# Nanobody mutations at a cathepsin propeptide inhibitor domain

A helical phenylalanine near the target's C-terminus stood out in this site, touched by all three CDRs of the starting nanobody. The target was a cathepsin propeptide inhibitor domain-containing protein from Muscinae, possibly just one domain of it. All structures and binding changes here were computed predictions, not experimental observations.

Target sequence: MATLTDEEWEAYKMQFNKAYADAEEDAMRRKLVDKNKQFVDEHNKKFQAGETTFECGLNHFSDRTPEENQRRFGLRPPRD

Starting nanobody: QVQLQESGGGLVQAGGSLRLSCAASGSVSGVNTMGWYRQAPGKQRELVAAIFRSGRKNYANSVKGRFTISRDNAANTVYLQMNSLKPEDTAVYYCNVEAMNSRGPFLAYWGQGTQVTVSS

A model of the two together, with the target as the first chain:
Amino acid sequence: MATLTDEEWEAYKMQFNKAYADAEEDAMRRKLVDKNKQFVDEHNKKFQAGETTFECGLNHFSDRTPEENQRRFGLRPPRD
Amino acid sequence: QVQLQESGGGLVQAGGSLRLSCAASGSVSGVNTMGWYRQAPGKQRELVAAIFRSGRKNYANSVKGRFTISRDNAANTVYLQMNSLKPEDTAVYYCNVEAMNSRGPFLAYWGQGTQVTVSS
């Protein structure tokens, strides 16, 4: 179930200075951010209900695949 | 699942010091930028200090020379030493951590906030 509106997507791109090469990449990255926003919304319902004491949100890396993030920020040091 | 644990706030007289800490724990597979934001009544939340994975630090101009941010990468913990406190520093201080759960999402996590009150 998609949770991003067009306004929210444009706000995400503005907030994190995203400029994708073409419409195909824009659509692919939007799907990744949408998936992560669903996780964020579900988690933050728990926060609002008092079931957890911290909330979460999207960030600069929320448009990346898990594989991209693991390569850069996993326990193994970067090759560069 | 990533967990955050904040501590260190309170009431202090002007000129005093406080030390904030925030630990990220649980199924954490990577941590990027850690830092502190603050929000005074009627104002927007603003960056106080951030420390990058590299160790590079960034401070708001209003706190330079008075606040020191540091991190313990083995414990995934960020600290904010606040010296020479002024009444203008009164705010709720929020820990902010970018963290990744194993193969889960890479997200920003925000603590519930810690009140710091500086009396004149």
């Amino acid at each position: 179930m998609a949770t991003l509106t067009d306004e929210e997507w444009e706000a995400y791109k503005m907030q994190f200075n995203k400029a994708y090469a073409d419409a195909e990449e824009d659509a692919m990255r939007r799907k990744l951010v949408d998936k992560n926003k669903q996780f964020v919304d579900e988690h933050n319902k728990k926060f609002q209900a008092g079931e957890t004491t911290f909330e979460c949100g999207l960030n600069h890396f929320s448009d990346r695949t898990p594989e991209e993030n693991q390569r850069r920020f996993g326990l193994r040091p970067p090759r560069d | 699942q990533v967990q955050l644990q904040e501590s260190g706030g309170g009431l202090v007289q002007a000129g005093g010091s406080l030390r904030l800490s925030c630990a990220a724990s649980g199924s954490v597979s990577g941590v990027n930028t850690m830092g502190w934001y603050r929000q005074a009544p009627g104002k927007q939340r603003e960056l106080v200090a951030a420390i990058f994975r590299s160790g590079r630090k960034n401070y708001a101009n209003s706190v330079k020379g008075r606040f020191t941010i540091s991190r313990d990468n083995a414990a995934n913990t960020v600290y904010l030493q606040m010296n020479s406190l002024k009444p203008e520093d009164t705010a709720v201080y929020y820990c902010n951590v970018e963290a990744m759960n194993s193969r889960g999402p890479f997200l920003a996590y925000w603590g519930q906030g810690t009140q710091v009150t500086v009396s004149s």

Numbering is sequential along each chain. Initially, CDR3 lay across target F39, F61 and F73, while binder A108, W110 and Q112 paired backbones with target G57, E55 and T53. Each design mutated the parent sequence, meaning the best nanobody so far.

## Design 1

S29→E + F106→M + A108→S + Y109→S altered CDR1 and CDR3. Binder S29 had only grazed the target, F106 had packed against target F61, N69 and F73, A108 had paired with G57, and Y109 had covered F54 and C56. Predicted binding was greatly reduced. No reliable pose emerged; losing two aromatic rings may have mattered, but neither loss was isolated.

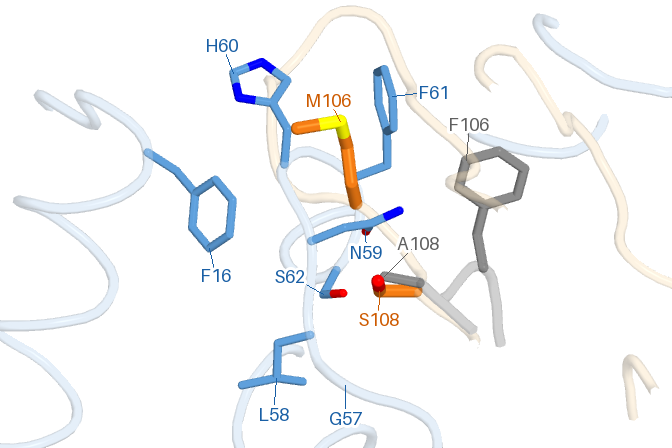
F106→M + A108→S overlaid on the parent pose near target G57, N59 and F61, with old side chains gray, new ones orange and target residues blue. The close-ups each come from a single predicted structure, whose polar contacts are dashed; the text counts only contacts that most of the models share.

## Design 2

G30→D + S102→V replaced small residues that had brushed target F73 and Q70, respectively. The pair was predicted to be deleterious. The nanobody could not be placed with confidence, so contacts offered no explanation.

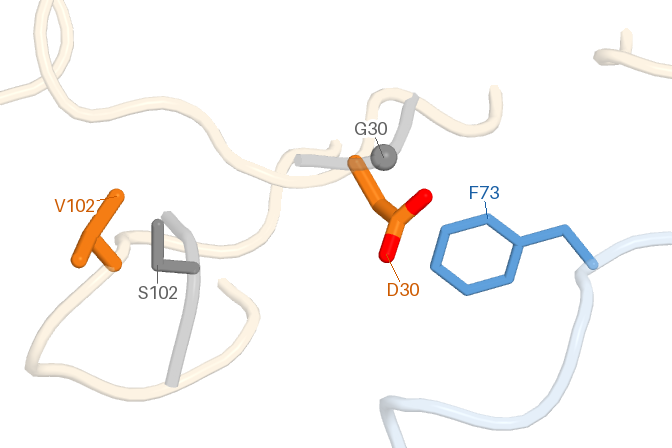
G30→D + S102→V, shown with target F73.

## Design 3

G30→I + R103→L + F106→I + A108→N again changed the ring against target F61 and the residue paired with target G57. Binder G30 had skimmed target F73, and R103 had lacked a steady partner. This design was inferior by the score. Without a dependable pose the cause stayed open, and the starting nanobody remained the parent sequence.

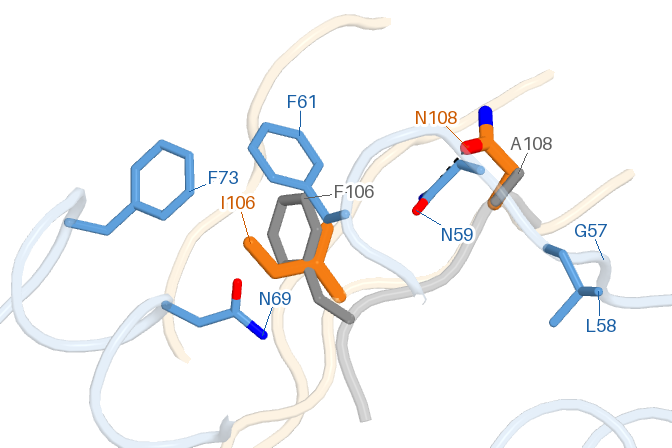
F106→I + A108→N among target G57, N59, F61 and F73.

## Design 4

N32→D + F106→H changed two residues that had both rested on target F73, with F106 also touching F61 and N69. Predicted binding was improved, and both mutations were carried forward.

Binder D32 stayed on target F73. H106 kept the packing on target F61 and F73 and the backbone bond to S62, and added a hydrogen bond to N59. That asparagine also gained a bond to the binder's L107 backbone and lost one to E98. Histidine plausibly suited this partly aromatic, partly polar patch, though D32 may have contributed.

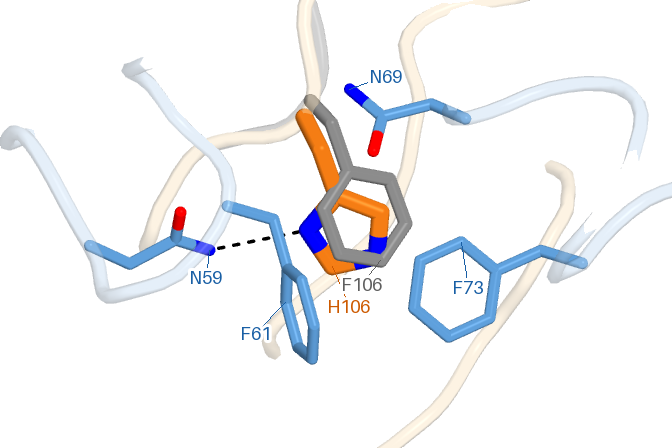
F106→H beside target N59, F61, N69 and F73.

## Design 5

H106→N alone replaced the imidazole that had bonded to target N59 and leaned on F61 and F73. It was predicted to destabilize the complex severely. No trustworthy pose was found. In this particular sequence background, the smaller amide apparently could not stand in for the ring.

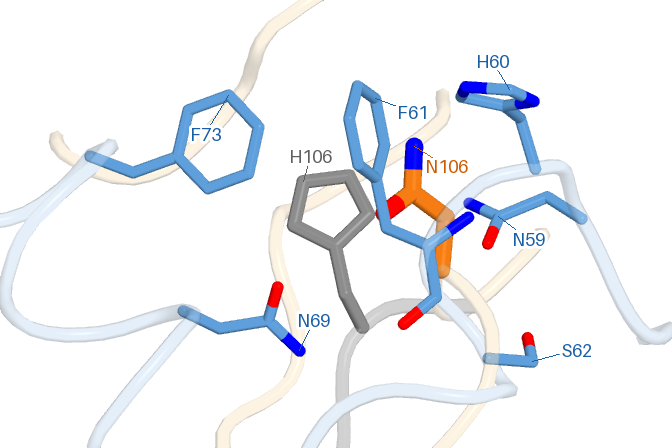
H106→N overlaid on the parent pose near target N59, F61, S62 and F73.

## Design 6

S29→L + T33→S + E98→N + H106→N combined the same histidine replacement with three others. Binder S29 and T33 had made no lasting contact, and E98 had only grazed target N59. The combination was superior by the score and became the parent sequence.

The pose shifted. N106 hydrogen-bonded to target N69 and the F61 backbone, while binder D32 moved from target F73 to F61 and the A99 backbone reached target N59. The contrast with design 5 showed that N106 depended on its context. Removing the charge at binder position 98 may have helped, but that mutation was not tested alone.

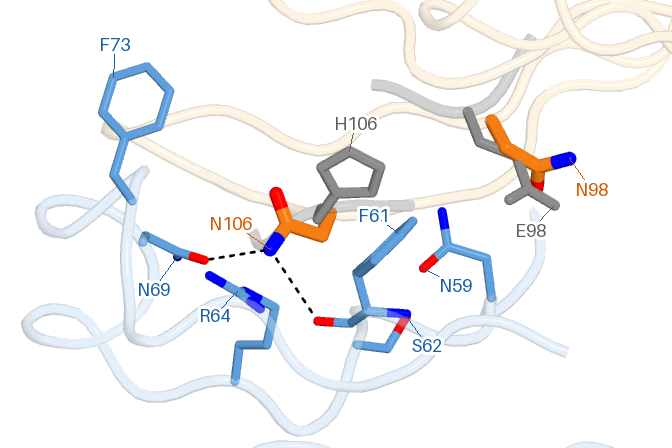
H106→N + E98→N with target N59, F61, S62 and N69.

## Design 7

P105→N + Y109→V replaced a proline in glancing contact with target N36 and a tyrosine lying on F54 and C56. Predicted binding was essentially unchanged, and the parent sequence was kept. In a shifted pose, N105 bonded to target N36 and met F39, while V109 retained only F54. Gains and losses may have cancelled.

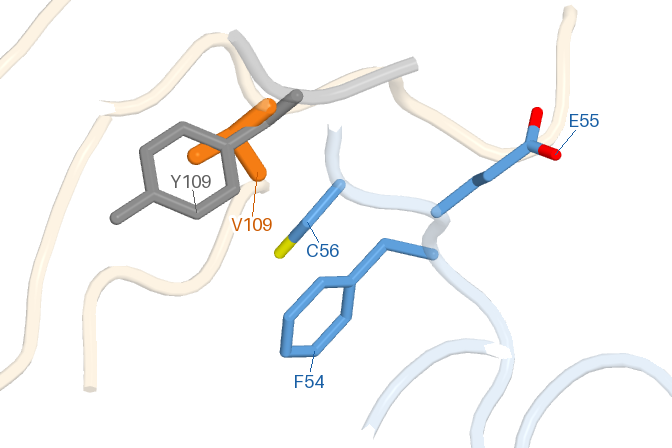
Y109→V beside target F54, E55 and C56.

## Design 8

D32→T + N98→F + N106→K + Y109→H spanned much of the interface. Binder D32 and N106 had shared target F61, N98 had brushed N59, and Y109 had covered F54 and C56. The set was predicted to be strongly deleterious. It yielded no credible pose, and no single mutation could be blamed.

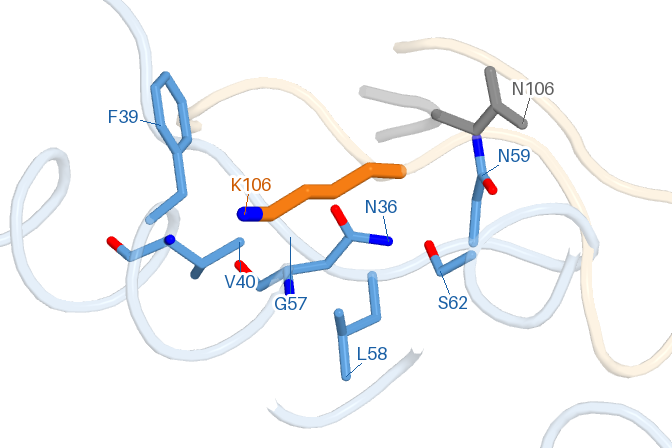
N106→K overlaid on the parent pose near target N36, F39, N59 and S62.

## Design 9

N106→K by itself removed the amide that had bonded to target N69 and the F61 backbone. Predicted binding was sharply reduced. The pose was again uncertain. A long, charged side chain was probably hard to accommodate here, which could also have sufficed to explain design 8.

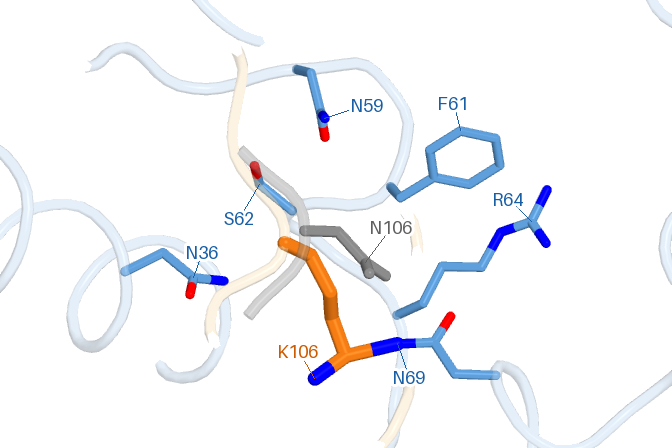
N106→K among target N59, F61, S62 and N69.

## Design 10

D32→E + R53→W lengthened the CDR1 acid resting on target F61 and replaced a CDR2 arginine that then had no stable contact. The pair was predicted to destabilize the complex. Yet E32 kept target F61 and formed a salt bridge with R72, and W53 reached P77. These added contacts did not explain the outcome.

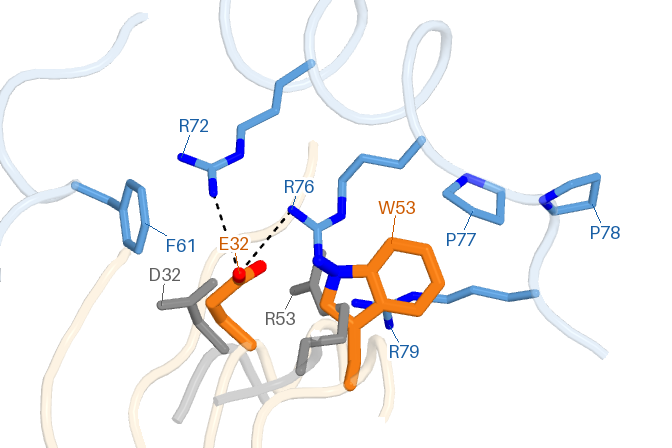
D32→E + R53→W with target F61, R72 and P77.

## Design 11

P105→M exchanged the CDR3 proline that had scarcely reached target N36. The mutation was predicted to be beneficial and entered the parent sequence.

M105 lay against target K35, N36 and F39. As the pose shifted, binder D32 formed a salt bridge with target R72, and both D32 and R53 met target F73. The flexible, nonpolar side chain probably covered the helix face better, although freeing the backbone from proline could also have helped.

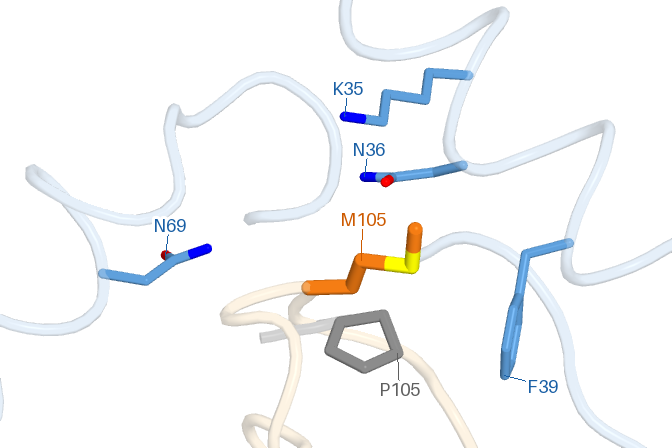
P105→M beside target K35, N36 and F39.

## Design 12

G30→D + N98→P replaced a glycine at the fringe of target F73 and an asparagine now hydrogen-bonded to target N59. By the score, this design was far inferior. No pose could be trusted. Proline may have distorted the base of CDR3 besides removing the amide, though D30 had also featured in the unfavorable design 2.

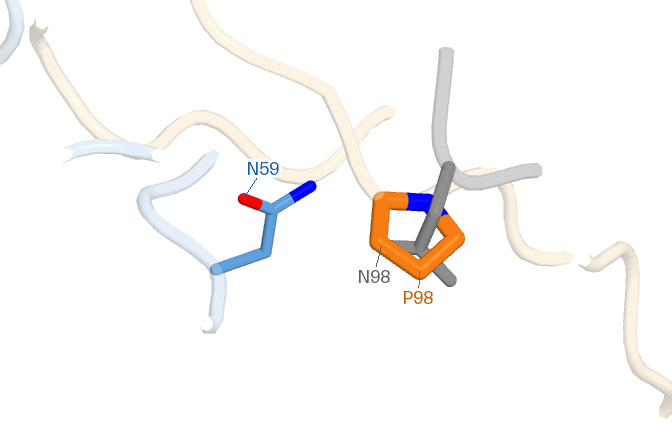
N98→P overlaid on the parent pose beside target N59.

## Design 13

V28→T + N98→D + M105→P + N106→F included two returns to starting residues. Binder V28 had lacked a consistent contact, N98 and N106 had bonded to target N59, and M105 had covered K35, N36 and F39. Predicted binding was greatly reduced.

D98 still bonded to target N59, but P105 touched only F39, and F106 packed on F61, N69 and F73 without bonding to N59. Binder G104 also lost its backbone bond to target N69. Reduced helix coverage and lost hydrogen bonds were plausible joint causes.

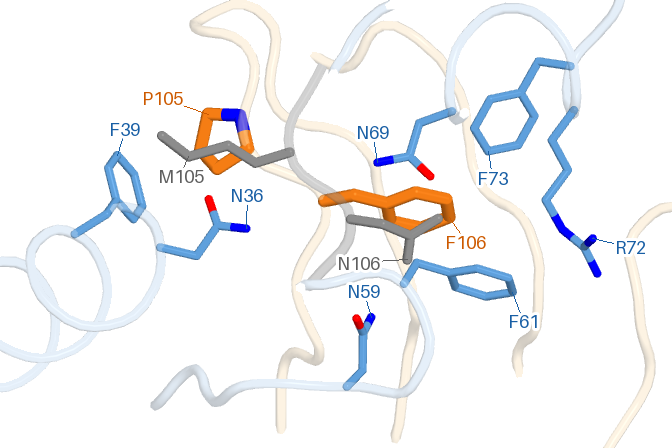
N106→F + M105→P among target N36, F39, N59, F61 and F73.

## Design 14

R103→E reversed the charge of a CDR3 residue that had leaned on target F39. It was predicted to be neutral and was not retained. E103 left F39 and only skimmed target P66, suggesting that the arginine's contact had contributed little.

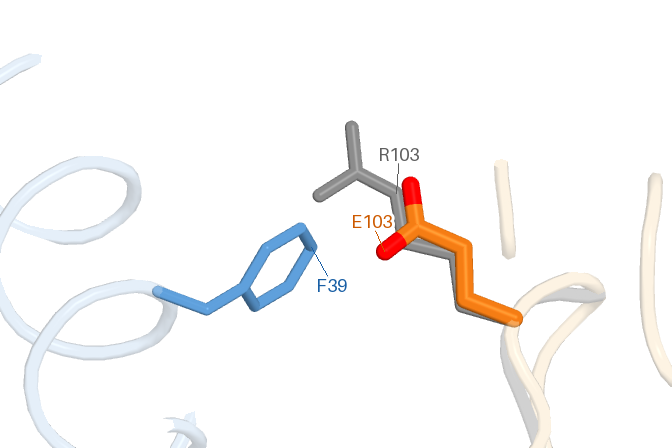
R103→E, shown with target F39.

## Design 15

N106→H replaced the amide that had bonded to target N59 and touched F61. Predicted binding was about unchanged, so N106 stayed. H106 preserved those contacts and the backbone bond to target S62, adding packing on N69 and F73. In this background, either polar side chain seemed sufficient.

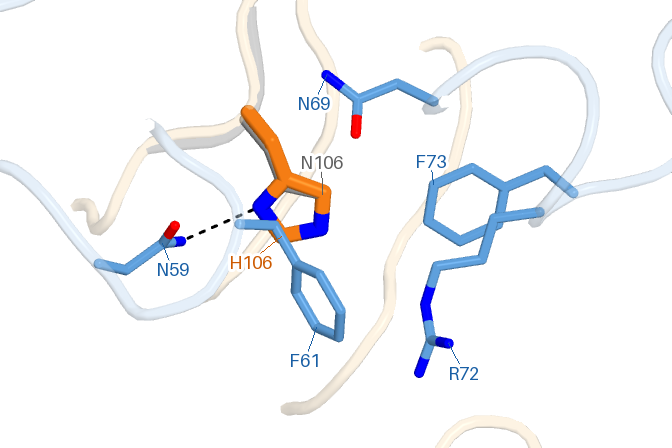
N106→H beside target N59, F61, N69 and F73.

## Design 16

N98→F + M100→F put rings in place of a hydrogen-bond partner of target N59 and a methionine lying on N69, Q70 and F73. The design was inferior by the score. F100 extended to target P66 and L75, but F98 merely packed on N59, and binder G104 lost its bond to target N69. Broader packing apparently did not repay the lost hydrogen bonds.

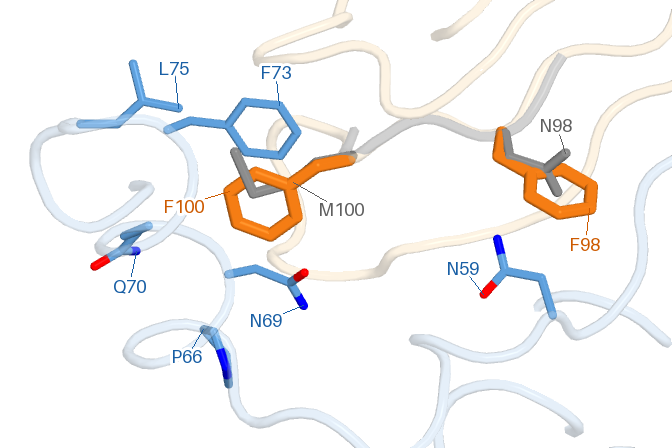
M100→F + N98→F among target N59, P66, N69, F73 and L75.

## Design 17

D32→S + L107→F changed the acid that had contacted target F61, R72 and F73 and the leucine seated on F39 and V40. Together they were predicted to destabilize the complex. S32 kept only target F61. F107 added target N36 and C56, while binder N106 lost its backbone bond to S62. The missing salt bridge or crowding by the ring could have been responsible.

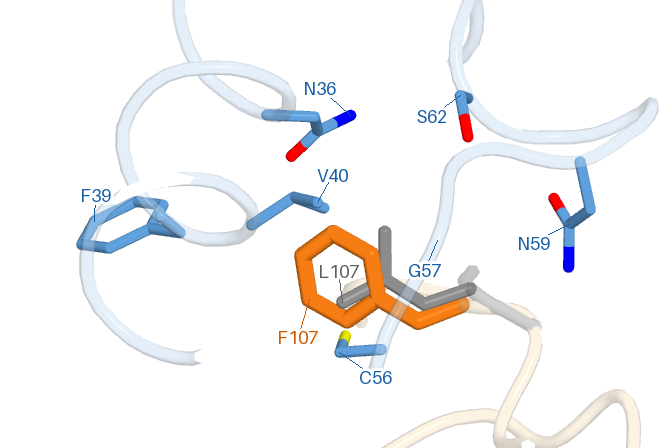
L107→F beside target N36, F39, V40 and C56.

## What the predictions favored

Design 11 was the best overall, carrying S29→L + N32→D + T33→S + E98→N + P105→M + F106→N. It was far superior to the start by the score, with a moderately confident predicted interface.

Final nanobody: QVQLQESGGGLVQAGGSLRLSCAASGSVLGVDSMGWYRQAPGKQRELVAAIFRSGRKNYANSVKGRFTISRDNAANTVYLQMNSLKPEDTAVYYCNVNAMNSRGMNLAYWGQGTQVTVSS

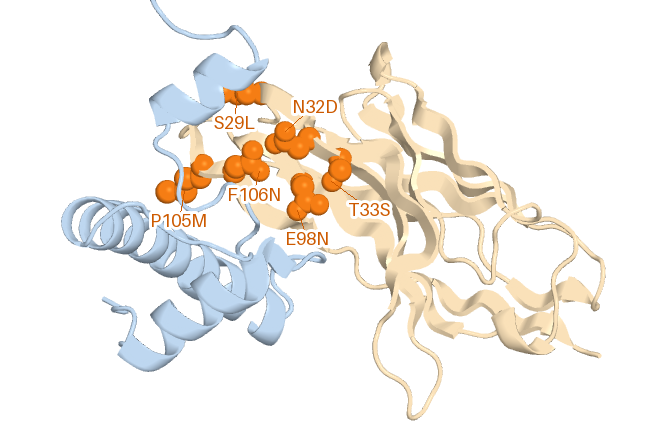
The final complex, with the target pale blue, the binder pale orange and side chains differing from the start as orange spheres.

CDR3 carried most of the modelled interface. The predictions favored nonpolar side chains on the target's helices: binder M105 and L107 around target F39, and M100 against F73. Only M105 was isolated as an improvement. Along the target's strand, binder A108 and W110 supplied backbone pairing, and Y109 covered target F54 and C56.

Around target N59, the predictions favored compact, neutral hydrogen-bonding residues: asparagine at binder position 98, and histidine or, depending on context, asparagine at 106. Aspartate at binder position 32 complemented target R72, while 103 tolerated charge reversal.

The clearest thing to avoid was lysine at binder position 106. Replacing G30, placing proline at 98, or introducing large aromatics at 53, 98, 100 or 107 was also disfavored, though tested only in combinations. Extra contacts alone did not ensure better predicted binding.